Nanobody changes against a Thermococcaceae PIN domain protein

The target is a putative nucleotide binding protein containing a PIN domain, from Thermococcaceae.

Target sequence: MKVFLDASFIIYLNVDLPEEDAEKIDALYKRLVENEELYTDPLVLDEVIYVLWKKYRIPYEETIDMLDDIIIPYVSVLPVGLMEYLKARQNILKYGLRPSDALHLAVIENSGIQAIVTEDCDFDDVPVKRIWI

Starting nanobody, numbered sequentially along the chain: EVQLVESGGGVVQPGGSLRLSCAASGFTLSRAINYWYRQAAGIERELIASITNGGLAKYVDSVKGRFTISRDNSENTMYLQMNSLRAEDTGLYYCAARRRASEELPGEQRLYWGQGTLVTVSS

All structures here are computed, and every verdict on binding comes from a predicted interface, not a measurement.

A101->G/R110->Y, both in the binder's CDR3, is predicted to weaken binding relative to the start, which remains the baseline. G101 keeps the backbone hydrogen bonds to target N14 and D16 but lacks the methyl group that rests against target Y56 and I58. Y110 stays against target I58, trading arginine's salt bridge to E62 and hydrogen bond to N14 for a bond to the Y56 backbone. Either change could be responsible.

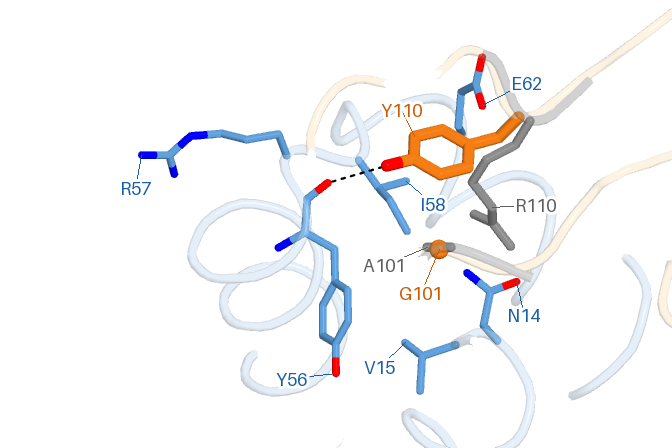
A101->G/R110->Y near target N14, Y56, I58 and E62, with old side chains gray, new ones orange and target residues blue. In every panel, a dashed line is a polar contact in that particular model; the discussion ignores those that don't recur across predictions.

Y35->R/S102->F comes out far behind in the prediction. In CDR1, Y35 lies against target D69 and hydrogen-bonds to it, while R35 forms salt bridges with target D65 and D69. In CDR3, F102 leans on target D16, which serine only grazes, and binder R110 loses its bond to target N14. The new contacts look chemically reasonable and do not explain so large a drop.

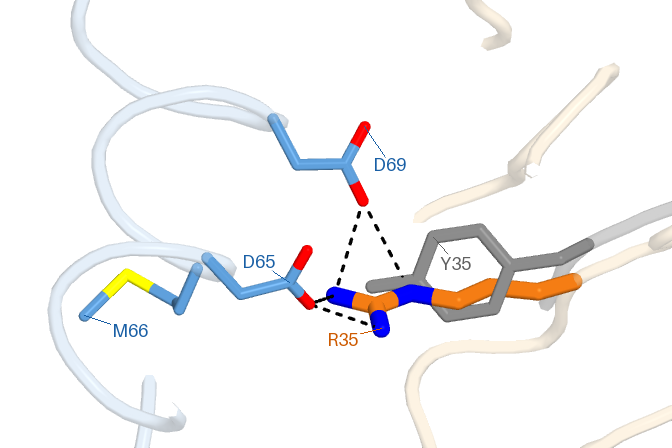
Y35->R beside target D65, M66 and D69.

The mutant G54->E/R110->L is predicted to bind much more weakly. In the baseline, G54 of CDR2 skims target D26 and K30, and binder R110 engages target N14, I58 and E62. The mutant cannot be placed reliably on the target, so its contacts are unknown. A glutamate near D26 might be repelled, or the loop may need glycine's flexibility, but neither change is tested alone.

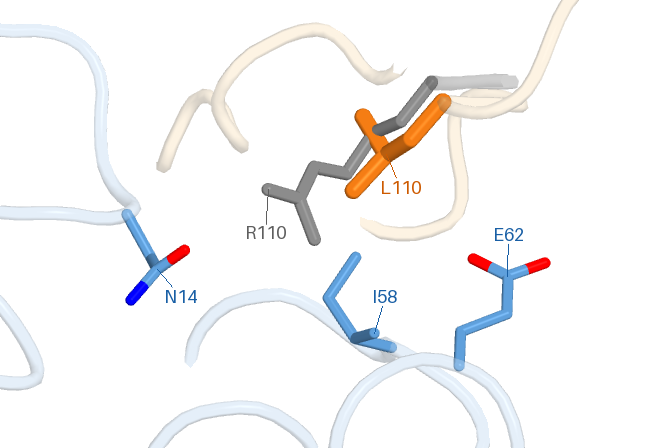
R110->L with target N14, I58 and E62.

A101->P/R110->Y is predicted to weaken binding greatly. P101 still fits against target Y56 and I58, but the backbone bond to target N14 disappears, consistent with proline having no amide hydrogen to donate. Y110 lies along target I58, P59 and E62 without arginine's polar links. Binder R100 also loses its bonds to the backbone of target Y12 and V15. Since the first mutant carries the same tyrosine, proline appears to suit position 101 less than glycine does.

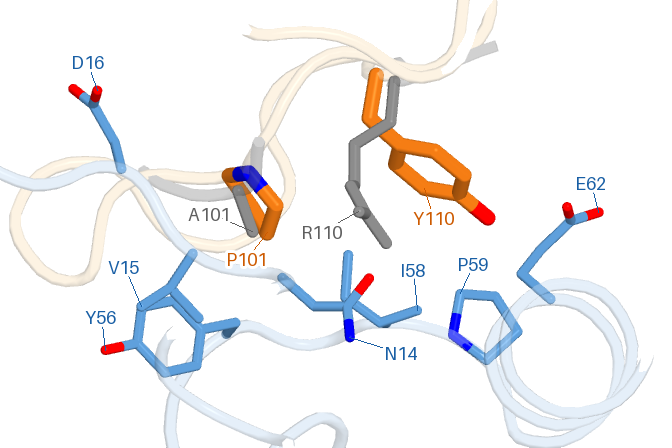
A101->P/R110->Y among target N14, D16, Y56, I58, P59 and E62.

L111->V leaves predicted binding about the same and is not carried forward. This CDR3 valine settles against target E62, which leucine hardly reaches. Binder R98 gains a bond to the E62 backbone and contact with target M66, while binder R110 loses its bond to target N14. These shifts may simply offset one another.

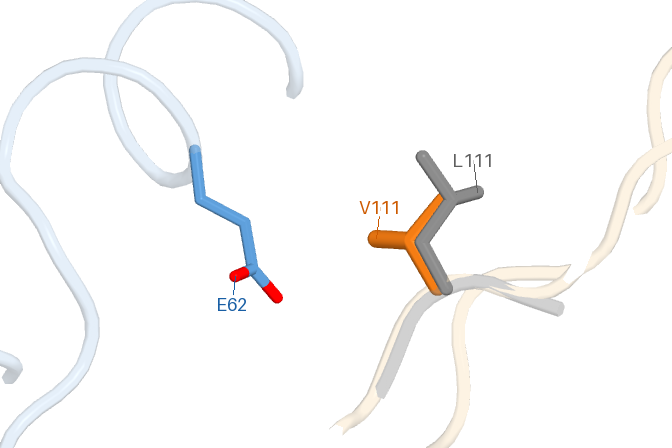
L111->V next to target E62.

With L56->Y in CDR2, the nanobody is predicted to bind more weakly. Leucine sits against Y29, K30 and V33 on a target helix. Tyrosine keeps V33 but moves to target E34 and Y74 in place of Y29 and K30. The compact aliphatic side chain probably fits this largely nonpolar patch better than a long, flat ring.

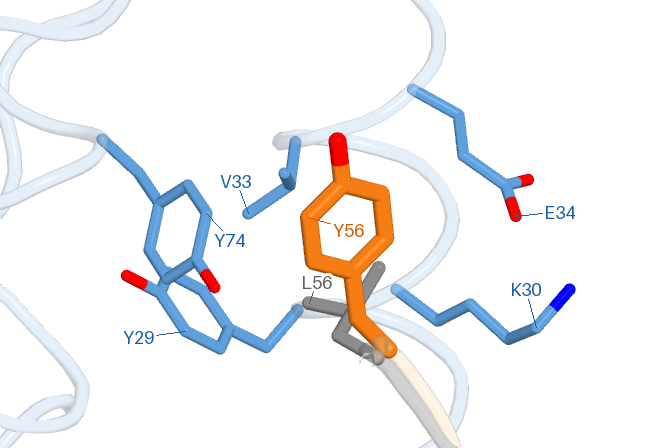
Binder L56->Y with target Y29, K30, V33, E34 and Y74.

K58->R, also in CDR2, is predicted to strengthen binding and becomes the baseline. Lysine touches target P73, whereas arginine spans both P73 and Y74. Its broad guanidinium group plausibly covers the rings of this target loop better while keeping the positive charge. The gain comes even though binder E103 loses its salt bridge to target K55.

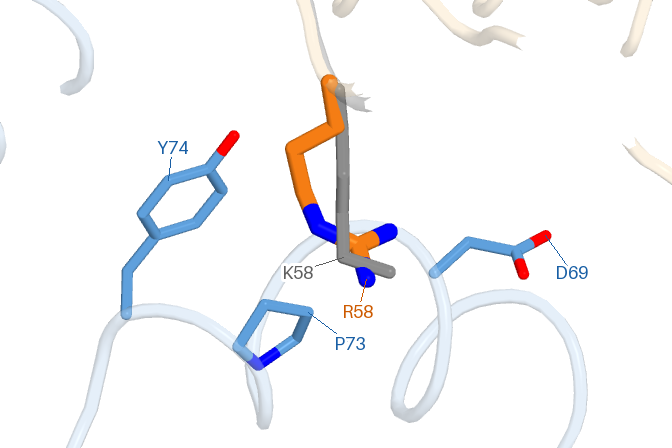
K58->R near target D69, P73 and Y74.

Y35->H/R98->K falls far behind the new baseline in the prediction. H35 keeps a hydrogen bond to target D69 but no longer lies against it. In CDR3, R98 forms a salt bridge with target E62, which the shorter lysine scarcely reaches. Binder S50 and R58 pick up contacts with D69, while binder R31, N53 and R100 lose links to target D26, L13 and A22, respectively. Losing arginine's reach at 98 is a plausible cost, though it cannot be separated from the histidine.

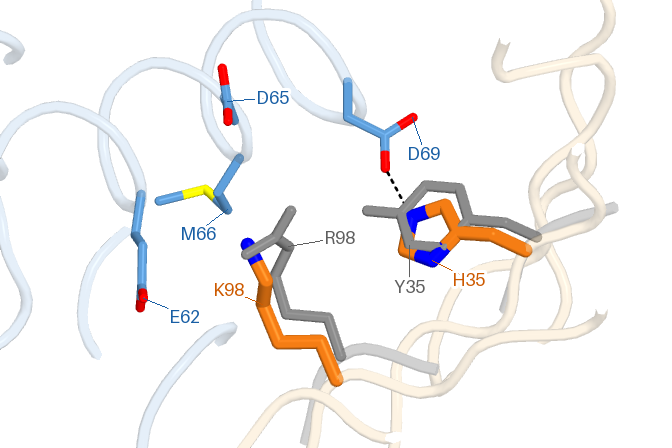
Y35->H/R98->K facing target E62, D65, M66 and D69.

N53->P/R110->V is predicted to bind more tightly, and both changes join R58 in the baseline. P53 in CDR2 stays against target D26 but gives up asparagine's hydrogen bonds to D26 and the target L13 backbone. V110 only brushes target E62, dropping arginine's salt bridge there and its contacts with N14 and I58. Meanwhile binder R98 gains a bond to the E62 backbone and rests on target M66. Proline may steady CDR2, and a smaller residue at 110 may leave room for R98, but the credit cannot be divided.

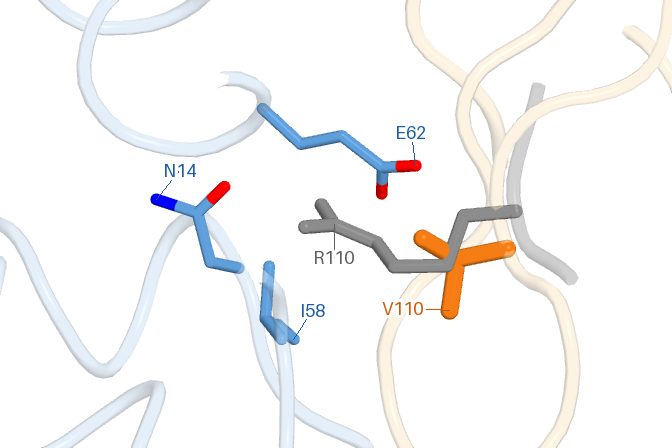
R110->V beside target N14, I58 and E62.

P53->N/L105->G is predicted to weaken binding. N53 recovers its bond to the target L13 backbone and stays against D26, while binder L56 slips off target Y29. Position 105 in CDR3 has no lasting contact with the target as either leucine or glycine. Both changes could make their loops more flexible, which might outweigh the restored hydrogen bond.

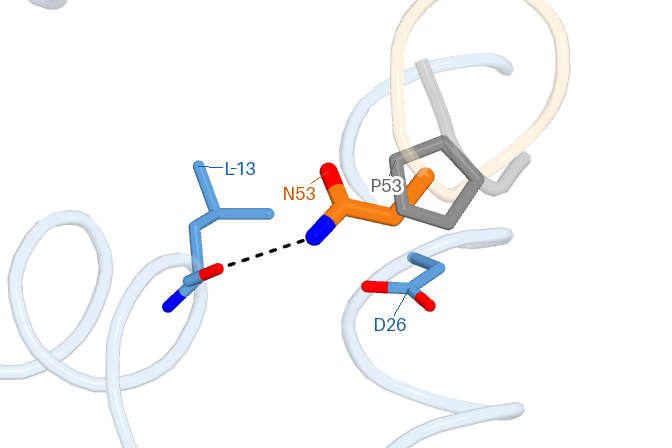
P53->N with target L13 and D26.

V110->P on its own comes out behind in the prediction. Proline sits more closely against target E62 than valine does, yet binder R100 loses its bonds to the backbone of target Y12 and V15 and its contact with L13. The ring's constraint on the backbone may be felt elsewhere in CDR3, so closer local contact need not help the loop as a whole.

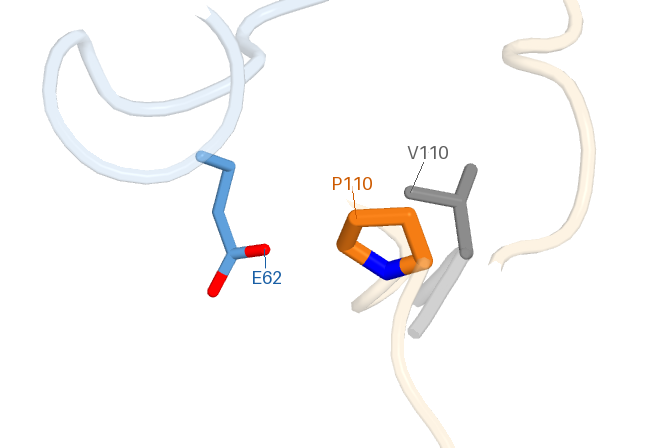
V110->P next to target E62.

For P53->N/R98->Y, predicted binding is much weaker. Y98 rests on target I58, abandoning arginine's bond to the E62 backbone and its contact with M66. N53 exchanges proline's contact with target D26 for hydrogen bonds to target N14 and the L13 backbone. The nanobody shifts, with binder L56 leaving target Y29 and binder R58 leaving target Y74. The drop exceeds that of the other P53->N mutant, which points toward R98 without isolating it.

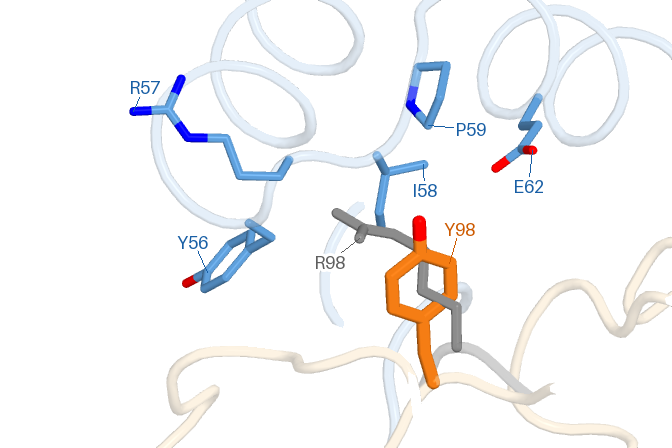
R98->Y near target Y56, I58 and E62, with the old binder laid onto the new pose.

P53->H/S102->V is predicted to weaken binding sharply. Where proline sits against target D26, histidine makes only glancing contact with target L13, D26, D69 and I70. V102 loses even serine's light touch on target D16 and Y56. The nanobody adopts a different orientation altogether, so these contacts say little about which change causes the loss.

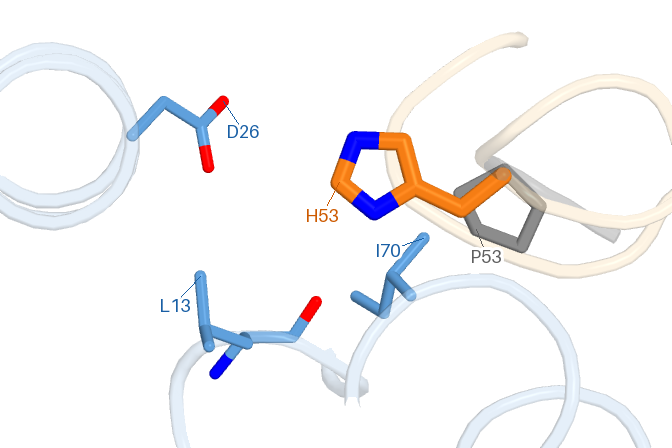
P53->H near target L13, D26 and I70, with the old binder superimposed on the new pose.

The CDR3 mutant E103->F/G107->V comes out far behind in the prediction. F103 lies against target Y56, as glutamate does. G107, however, makes a backbone-to-backbone hydrogen bond with that tyrosine, and V107 has no stable contact at all. Binder R100 also swaps its bonds to the target Y12 and V15 backbone for one to L13. A branched valine may be unable to adopt the turn that glycine allows, although phenylalanine could contribute too.

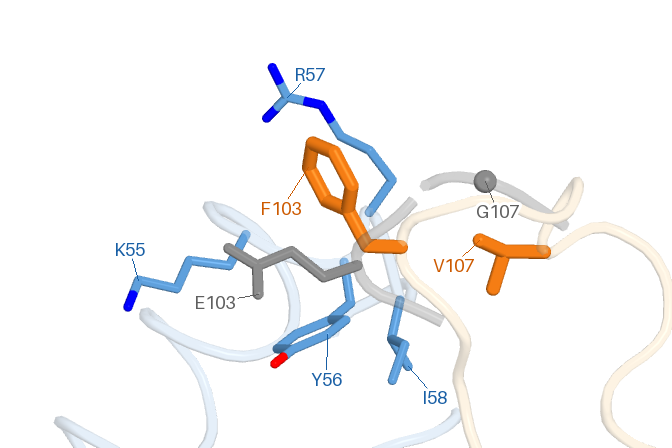
E103->F/G107->V along target K55, Y56, R57 and I58.

Y35->N/L105->S comes out ahead in the prediction, and both changes enter the baseline. By this stage binder Y35 only grazes target D69, and the smaller asparagine restores a hydrogen bond to it, an amide being a natural donor for aspartate. Like leucine, S105 makes no persistent target contact, so any benefit from it is presumably indirect. Binder R100 loses contacts with target Y12 and L13, and binder R31 no longer rests on target E19. The D69 bond is the most visible explanation, though it is not isolated.

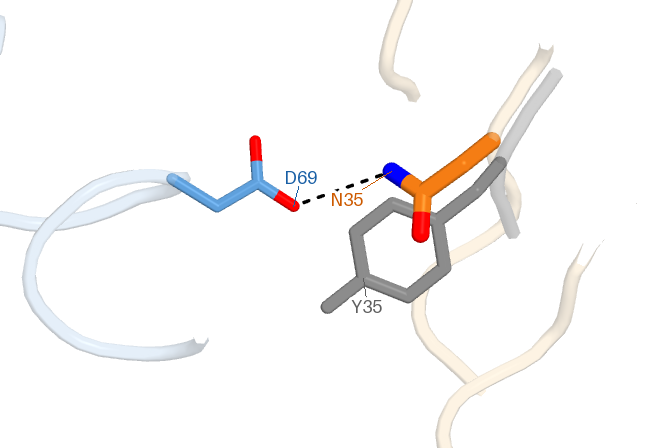
Y35->N beside target D69.

P53->I/G55->K, both in CDR2, is predicted to bind more weakly. Isoleucine meets target D26 as proline does, and the new lysine, like glycine, only skirts target K30. Binder R98 gains contact with target E62. The contacts do not account for the loss; altered loop shape or repulsion between the lysines might.

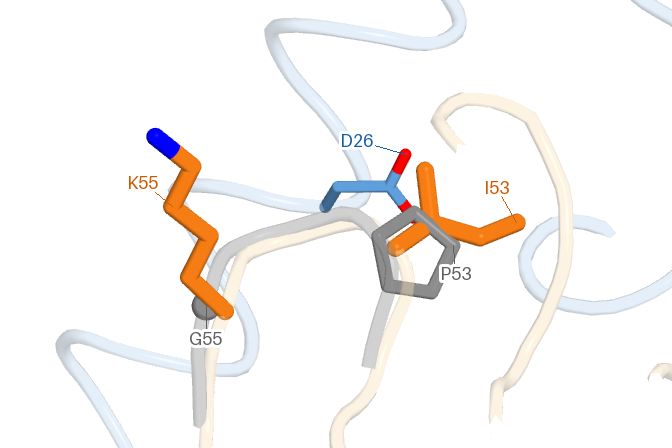
P53->I/G55->K near target D26.

N35->Y/V110->P is predicted to weaken binding, so the baseline stands. Y35 leans on target D69 without asparagine's hydrogen bond. P110 presses against target E62, which valine only brushes, while binder P106 loses contact with target Y56. This agrees with the earlier result for V110->P alone, and the missing D69 bond may add to the cost.

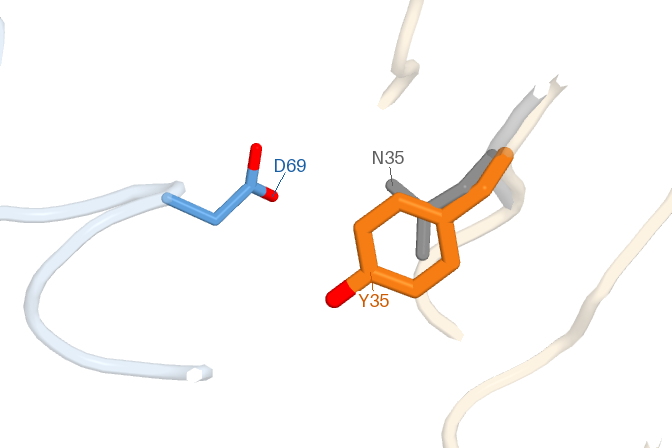
N35->Y with target D69.

The best design overall carries Y35->N/N53->P/K58->R/L105->S/R110->V. It is predicted to bind far more tightly than the start, and its interface is modelled with confidence.

Final sequence: EVQLVESGGGVVQPGGSLRLSCAASGFTLSRAINNWYRQAAGIERELIASITPGGLARYVDSVKGRFTISRDNSENTMYLQMNSLRAEDTGLYYCAARRRASEESPGEQVLYWGQGTLVTVSS

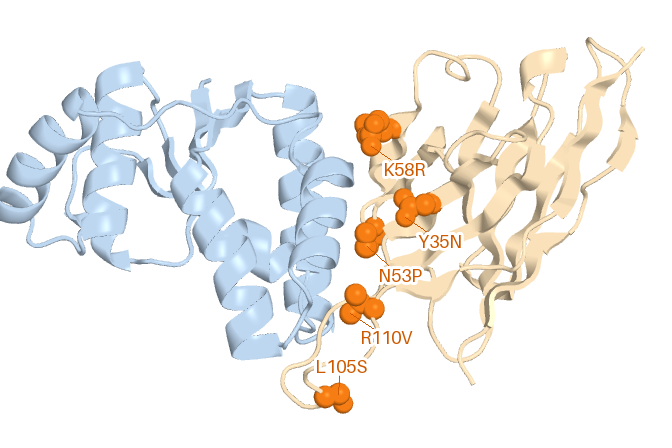
The whole final complex, with the target pale blue, the binder pale orange and side chains that differ from the start as orange spheres.

The predictions favor a binder that meets this target's acidic residues with well-placed hydrogen-bond donors and arginines. Target D69 takes hydrogen bonds from binder N35 and S50 and a salt bridge from R58, with framework L47 alongside. Arginine at 58 also covers target P73 and Y74, and it is the only gain shown by a single change. Binder R98 pairs with target E62 and lies on M66, and both mutants that replace it fall far behind, though each has a second change. Binder R100, never varied, pairs with target D26.

Around these, the predictions favor compact side chains: binder I33 and T52 on target I70, proline at 53 against target D26, and leucine at 56 on target Y29, V33 and Y74. In CDR3 they favor small residues that let the backbones meet, with A101 bonding to target N14 and D16 and G107 to target Y56, which binder E103 and P106 also flank. Position 110 can do without a salt bridge, as valine there shows.

The predictions argue against tyrosine at binder position 56 and proline at 101 or 110, and, less certainly because the changes come in pairs, against replacing P53 or the glycines at 54, 55 and 107. Extra salt bridges or hydrogen bonds do not by themselves improve predicted binding, and they seem useful only when CDR2 and CDR3 stay seated on the target.